A binder for this site on a bacterial VOC domain-containing protein has to cover a chemically mixed surface. Aromatic, aliphatic and sulfur-containing side chains lie along the target's strands, bordered by a helix and by loops that carry prolines, acids and other polar groups. Covering the nonpolar parts is generally favorable, but any polar group that loses its water along the way needs a new partner.

Target sequence: MLASEAASDLAILNGTLHHIGVATPNALLDSKEWQLTFGLTAVSDIIYDPIPKVRVLFLSDGRKNGTLIELVEPASEDSPAGAFLNTKNRFYHVCYEVDDLERALRHVRAQGTLVLEQPMTAVAYAGRRIAWCCTRAGNFVELLERGVPHRASADPGPLVP

Starting binder, an 87-residue helical minibinder: MEELMELAKKYVKIAEEILASDDKEDMKPILKVLKKLVGKVLKMLEKIEKKNKKGEDDVSDEEKRRLVYYLMELMFLIFLIEERKRQ

Predicted starting complex, target first:
């Protein structure tokens, strides 16, 4: 029963990877290295989030609906994102975009994932809500609700974070 | 609440200084404090959620999310210290 419901819930969630989060001491400088090395280009301006006190920048490989790199720069000495600079491997979270955030949270909680918060908007996502989770293995996952068009549009717009 | 966040900031700084230094320091004391802080933050988030369901919530959305970011920071630092201790 539960395994059948879990499989059904997963398919209904229609989840896709939105981005991989990478901590960096300097997002602008690091973005130039990503561009020169791998051809990724910025698809956002620098966005300041005052809650974690970070500057973020999204990079794309140019694919429509491709997974982005999110560069996350602590903007002050007391930013909680600064802890992730204490290691050489700075890939510290993934963001999983879902159709129904509340349903996704019920599902992942039932699977043993630690849900750290209820949905709340974040500055980087133009009014869309997120919620942070931590898997049993200790992996940080950001769940992001998918945007809902005001009108029926078959063609999603340009790559926007 | 404010006292817990100030305590978290203090021990985050201490933990980061230890991680930046020589591997020879005894890490058991800082690890114990960090784990206790994680427990306190989790309890506070749980209390906030209960109050929210009753419509009694007096903690702003910004404060709630900031607490979550401190929790993530503490959890990650515990991981790093445990990995250093194994070496």

All structures and binding effects described here, however plausible, are computed rather than measured.

The starting binder meets the target mostly through helix 3, while K9 and E16 on helix 1 make polar contacts with the target's D78 and N86. Each design is compared with its parent, the best design up to that point.

The first design changes M to L at position 72, in helix 3, and is predicted to impair binding. The parent's M72 rests against the target's L116, W132 and F140, and leucine reaches the same residues. Elsewhere, binder K9 loses its salt bridge to target D78, and binder E16 its hydrogen bond to target N86. Both side chains are hydrophobic, so shape is the likelier cause: a branched leucine may seat the helix differently from a flexible methionine.

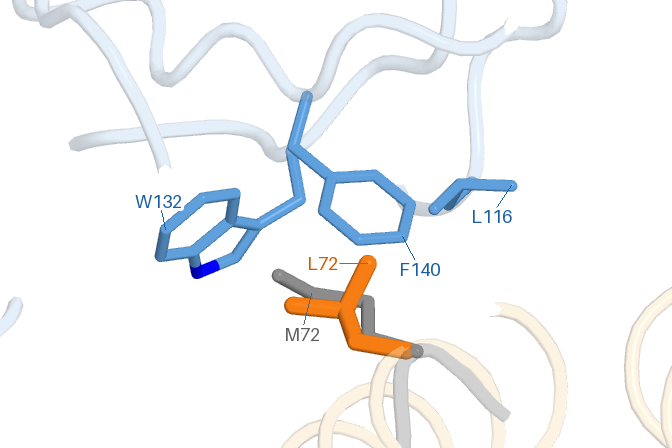
M to L at position 72, with the old side chain in gray, the new one in orange and target residues L116, W132 and F140 in blue. The close-ups each come from a single predicted structure, whose polar contacts are dashed; the text follows the consensus of the predictions, so the two can differ.

Changing R to I at position 65, also in helix 3, is predicted to impair binding severely. R65 lies against the target's I51, E117, M120 and I130, forms a salt bridge with E117, and hydrogen bonds to the backbone of M120, T121 and I130. Isoleucine has neither the charge nor the side-chain donors for those polar interactions. Their loss is a reasonable explanation, but the edited binder cannot be placed reliably on the target, so its contacts are unknown.

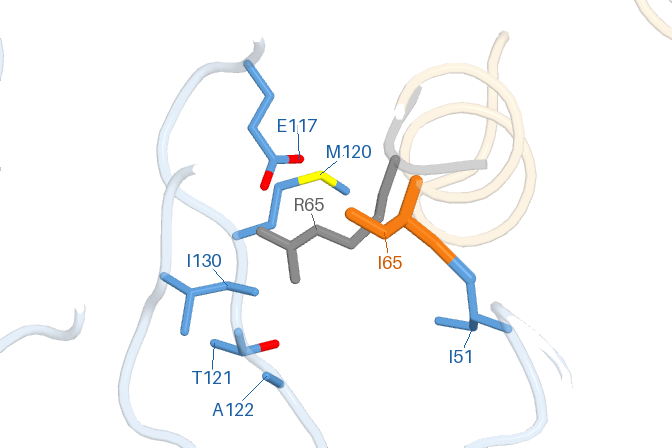
R to I at position 65, shown with target residues I51, E117, M120, T121 and I130.

An edit of R to K at position 65 is predicted to impair binding. Lysine keeps the salt bridge to target E117 and still touches I51 and M120, but the backbone hydrogen bonds and the contact with I130 disappear. Binder K64 replaces D61 against target M120, and the polar contacts from helix 1 are lost. Positive charge alone seems insufficient here, probably because arginine's broad guanidinium group can reach an acid and backbone carbonyls at once.

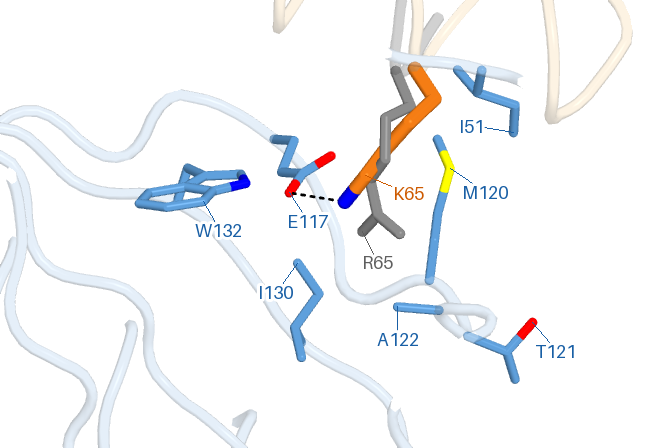
R to K at position 65, among target residues I51, E117, M120, T121, I130 and W132.

With F to D at position 76, the design is predicted to bind far more weakly than the parent. The phenyl ring projects from helix 3 onto the target's A83, F84 and T87, of which aspartate retains only F84. Binder E49 and L80 gain contacts with target Q118 and T87, respectively, while the helix 1 polar contacts are lost. The edit likely costs nonpolar coverage and also puts a charge where it is poorly solvated.

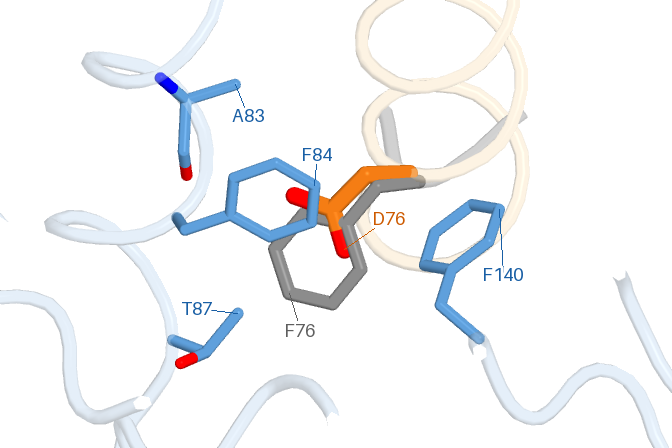
F to D at position 76, beside target residues A83, F84, T87 and F140.

Reversing a charge, R to E at position 66, is predicted to leave binding about the same. R66 leans on target I51 and hydrogen bonds to its backbone, whereas glutamate only grazes it. Meanwhile, a turn along helix 3, binder Y70 gains a hydrogen bond to the backbone of target D78 and a contact with P80. These gains may offset the loss, or R66 may contribute little. The parent is retained.

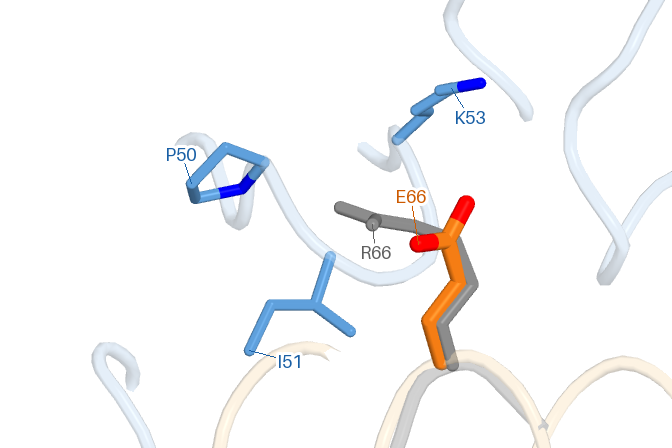
R to E at position 66, near target residues P50, I51 and K53.

No appreciable change in binding is predicted for D to M at position 61, early in helix 3. Both side chains touch target M120, and binder Y70 picks up a contact with target P80. Methionine finds no additional partner, which suggests that extra hydrophobic surface has little to do at this edge of the interface. The edit is not carried forward.

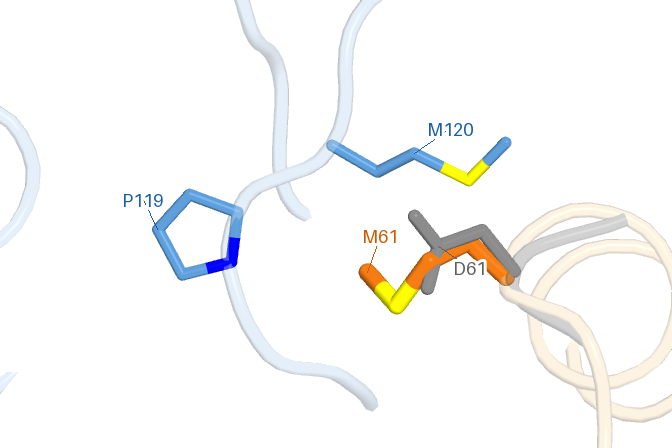
D to M at position 61, next to target residues P119 and M120.

The edit M to Y at position 75 is predicted to impair binding greatly. M75 reaches from helix 3 to C134 and F140 on the target's strands, and tyrosine keeps only F140. Binder M72 also comes away from target L116, and binder L80 from target N86, although binder E49 gains target Q118. A rigid ring with a polar tip probably cannot follow the surface as methionine does, and may displace its neighbors.

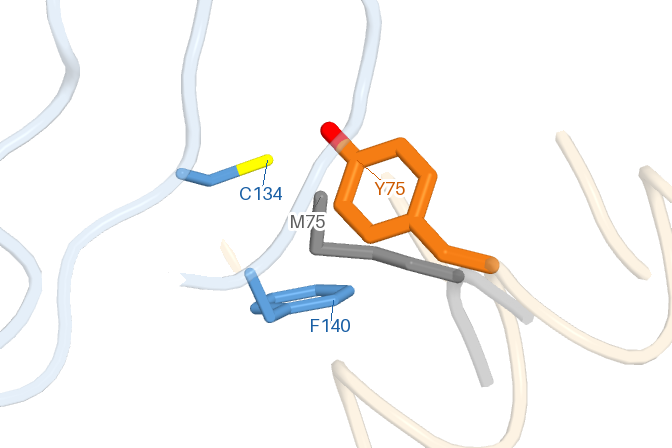
M to Y at position 75, with target residues C134 and F140.

Further along helix 3, L to H at position 77 is predicted to impair binding. Leucine sits against target A83, which histidine scarcely reaches. Binder L80 shifts from target N86 to T87, and binder K64 meets target M120. The methyl group of an alanine offers nothing for an imidazole to hydrogen bond with, so an aliphatic partner plausibly suits it better.

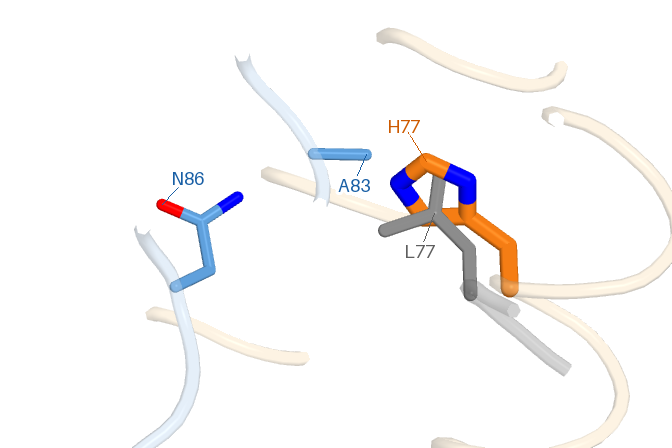
L to H at position 77, alongside target residues A83 and N86.

A design with M to I at position 72 is predicted to suffer a large loss of binding. Isoleucine retains the target's L116, W132 and F140 and adds F84. Binder F76 trades target T87 for F140, and binder Y70 touches target P80. These contacts do not explain so large a penalty. Taken with the leucine result, it suggests that this position prefers an unbranched chain, and that touching more residues need not mean fitting better.

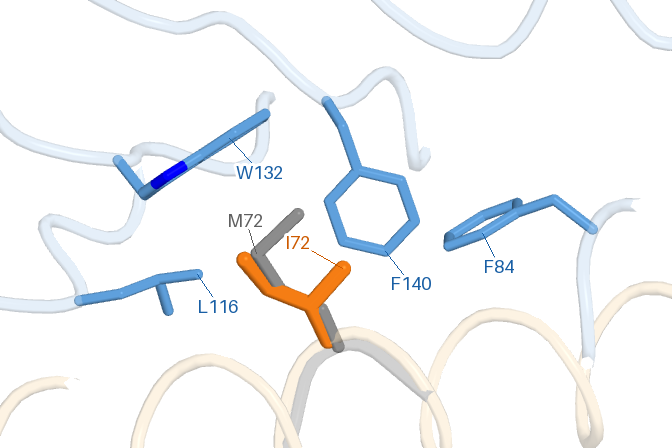
M to I at position 72, among target residues F84, L116, W132 and F140.

Changing L to I at position 80, late in helix 3, is predicted to have little effect on binding. The side chain's contact moves from target N86 to the adjacent T87, and binder Y70 again meets target P80. This target loop appears to accept either aliphatic shape. With no clear gain, the parent keeps its leucine.

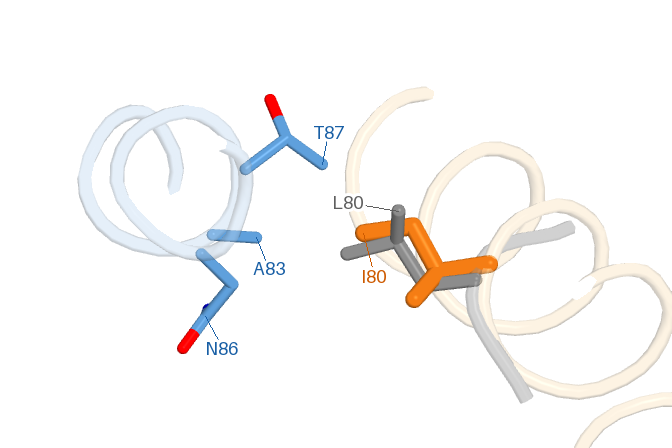
L to I at position 80, near target residues A83, N86 and T87.

In helix 2, L to Y at position 45 is predicted to impair binding. Leucine only brushes target L116, while the longer tyrosine lies against E117 and hydrogen bonds to the backbone of Q118. However, binder E16 and L80 both lose target N86, with L80 moving to T87. A gain at one target loop may therefore come at the expense of the fit at another.

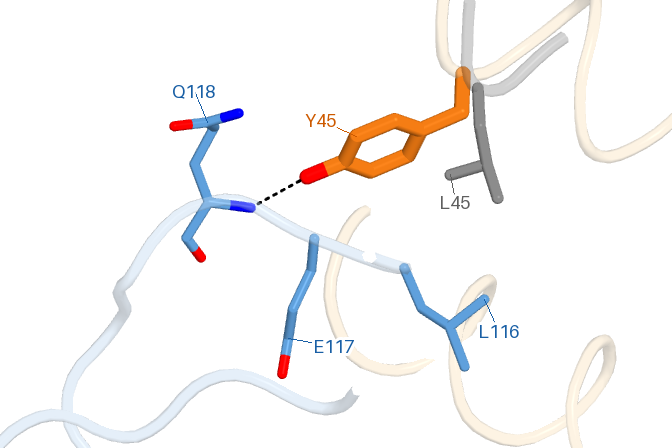
L to Y at position 45, beside target residues L116, E117 and Q118.

In helix 1, E to M at position 16 is predicted to improve binding. Glutamate's hydrogen bond to target N86 gives way to a nonpolar contact between methionine and target A83. Helix 3 gains as well: binder Y70 meets target P80 and hydrogen bonds to the backbone of D78, and binder E73 hydrogen bonds to the backbone of target A83. Covering this part of the target's helix may be worth more than a hydrogen bond that competes with water. This design becomes the parent.

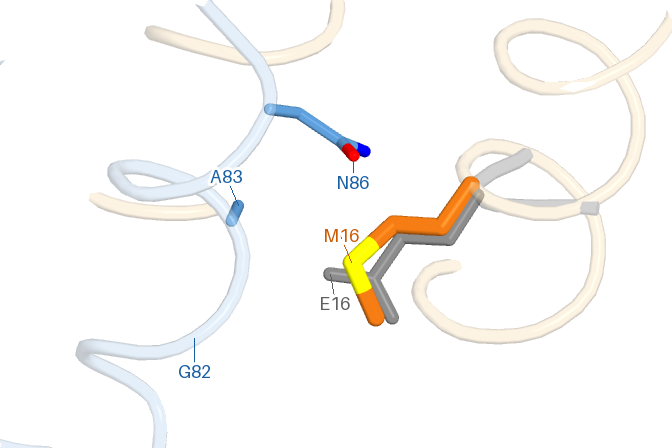
E to M at position 16, with target residues G82, A83 and N86.

On that parent, E to A at position 73 is predicted to improve binding. E73 touches the target's P80 and A83 and hydrogen bonds to the A83 backbone, while alanine keeps only P80. Also lost are binder K9's salt bridge to target D78, binder R66's hydrogen bond to the target P50 backbone, and binder V68's contact with target E117. Contacts alone do not explain the gain. Possibly a small neutral residue spares helix 3 the cost of burying a carboxylate against a largely nonpolar patch. The new parent carries both M16 and A73.

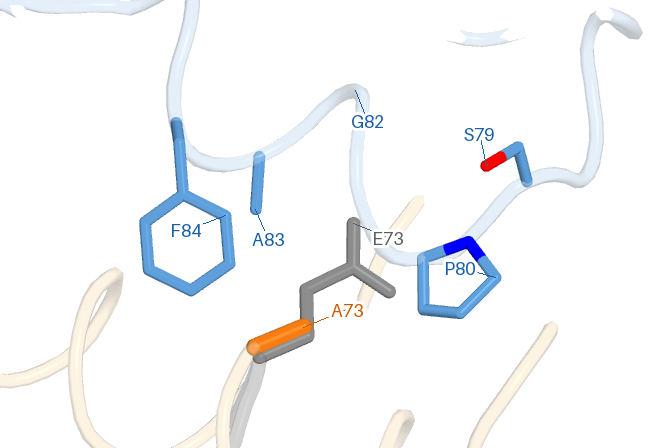
E to A at position 73, facing target residues S79, P80, G82, A83 and F84.

The edit R to Y at position 65 is predicted to impair binding sharply. Tyrosine still touches the target's I51, M120 and I130, adds P52 and hydrogen bonds to D49, but it forfeits the E117 salt bridge and arginine's backbone hydrogen bonds. Binder Y69 also leaves target I51 and W132, giving up its hydrogen bond to W132, and engages target A81 and Y92 instead. The ring thus seems both to remove a polar anchor and to dislodge a neighbor.

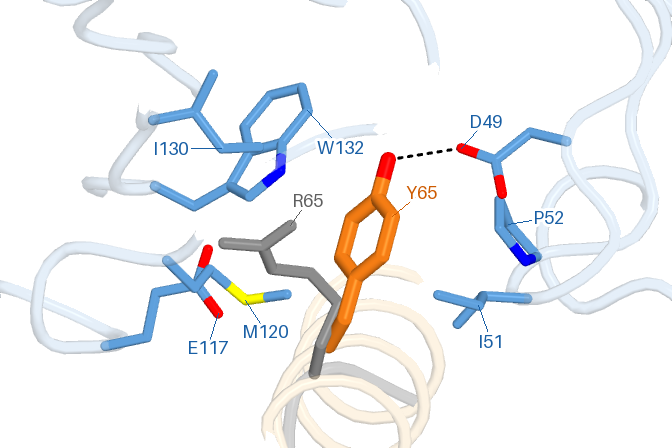
R to Y at position 65, among target residues D49, I51, P52, E117, M120, I130 and W132.

Weaker binding is predicted for R to V at position 65. Valine maintains contact with target I51 and M120 but loses I130, the salt bridge and the backbone hydrogen bonds. New contacts from binder K64 to target M120 and from binder V68 to target E117 apparently do not compensate. Every replacement tried here lacks the guanidinium group, the likely common cause, though the contacts do not show why valine costs less than isoleucine does on the earlier parent.

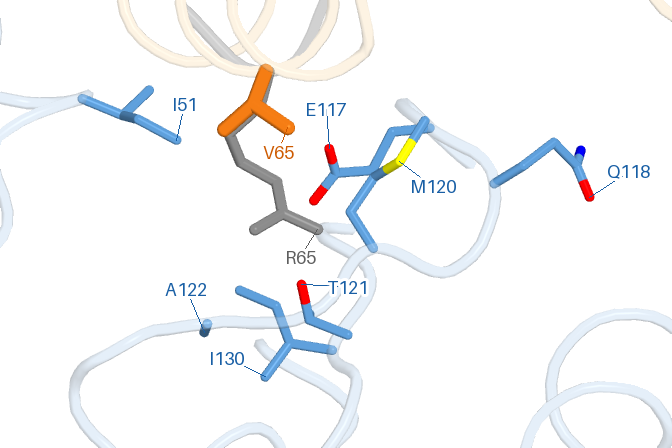
R to V at position 65, shown with target residues I51, E117, M120, T121 and I130.

Changing V to L at position 68, in helix 3, is predicted to impair binding. Valine sits against the target's L116 and W132, and leucine keeps both while extending to E117. Binder K9 regains its salt bridge with target D78, but binder M72 loses target L116. The larger side chain may crowd the surface it shares with M72, a helical turn away.

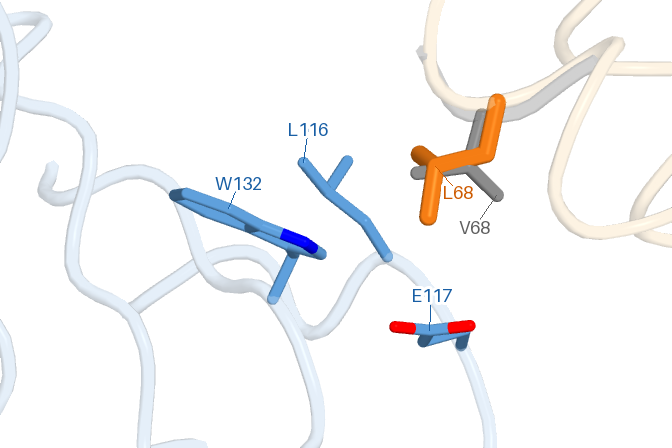
V to L at position 68, next to target residues L116, E117 and W132.

With Y to E at position 70, predicted binding is essentially unchanged. Glutamate preserves the contact with target P80 but not tyrosine's hydrogen bond to the D78 backbone, and binder R66 loses its hydrogen bond to the backbone of target I51. Neither bond appears to matter much, perhaps because water readily substitutes along these loops. The edit is not kept.

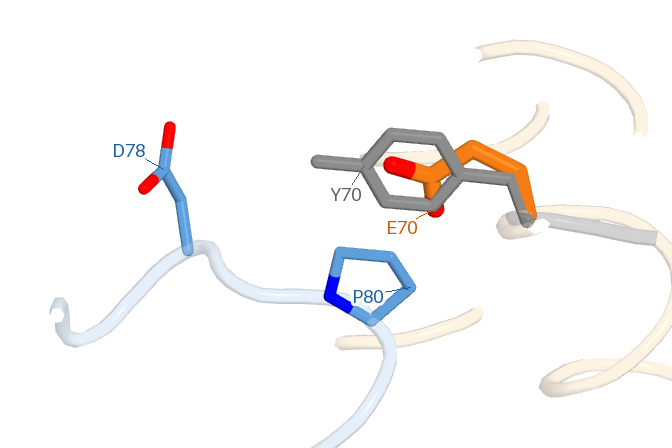
Y to E at position 70, beside target residues D78 and P80.

The best design overall combines E to M at position 16 with E to A at position 73. It is predicted to bind far better than the starting binder, and its interface is modelled with confidence.

Final sequence: MEELMELAKKYVKIAMEILASDDKEDMKPILKVLKKLVGKVLKMLEKIEKKNKKGEDDVSDEEKRRLVYYLMALMFLIFLIEERKRQ

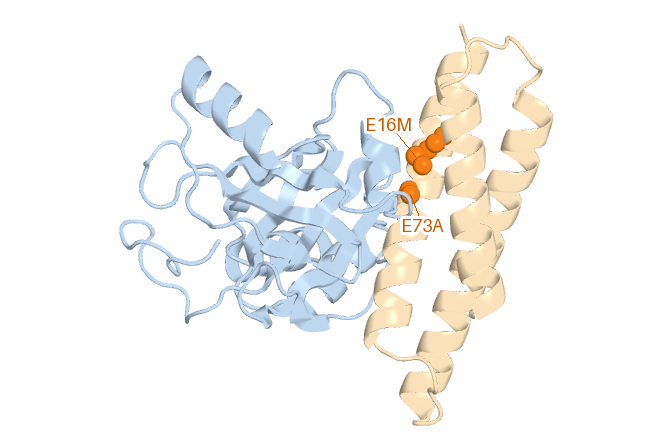
The final complex, with the target in pale blue, the binder in pale orange and the changed side chains, M16 and A73, as orange spheres.

The predictions favor a binder that lays helix 3 across the site with arginine at position 65, where it can pair with target E117 and hydrogen bond to the backbone of M120, T121 and I130. Beside this anchor they favor closely fitted nonpolar side chains: a compact valine at 68 against target L116 and W132, flexible methionines at 72 and 75 over the strand surface around target F140, and phenylalanine at 76 and leucine at 77 against the target's helix. Binder Y69 spans target I51, P52, P80 and W132, though no edit tests it directly. Near target P80 and A83, nonpolar residues are preferred to glutamate, with a long methionine at 16 and a small alanine at 73.

Binder positions 61, 66, 70 and 80 tolerate the substitutions tried. The predictions argue against replacing R65, even with lysine, and against branching at 72, extra bulk at 45, 68 or 75, and charged or polar side chains at 76 or 77.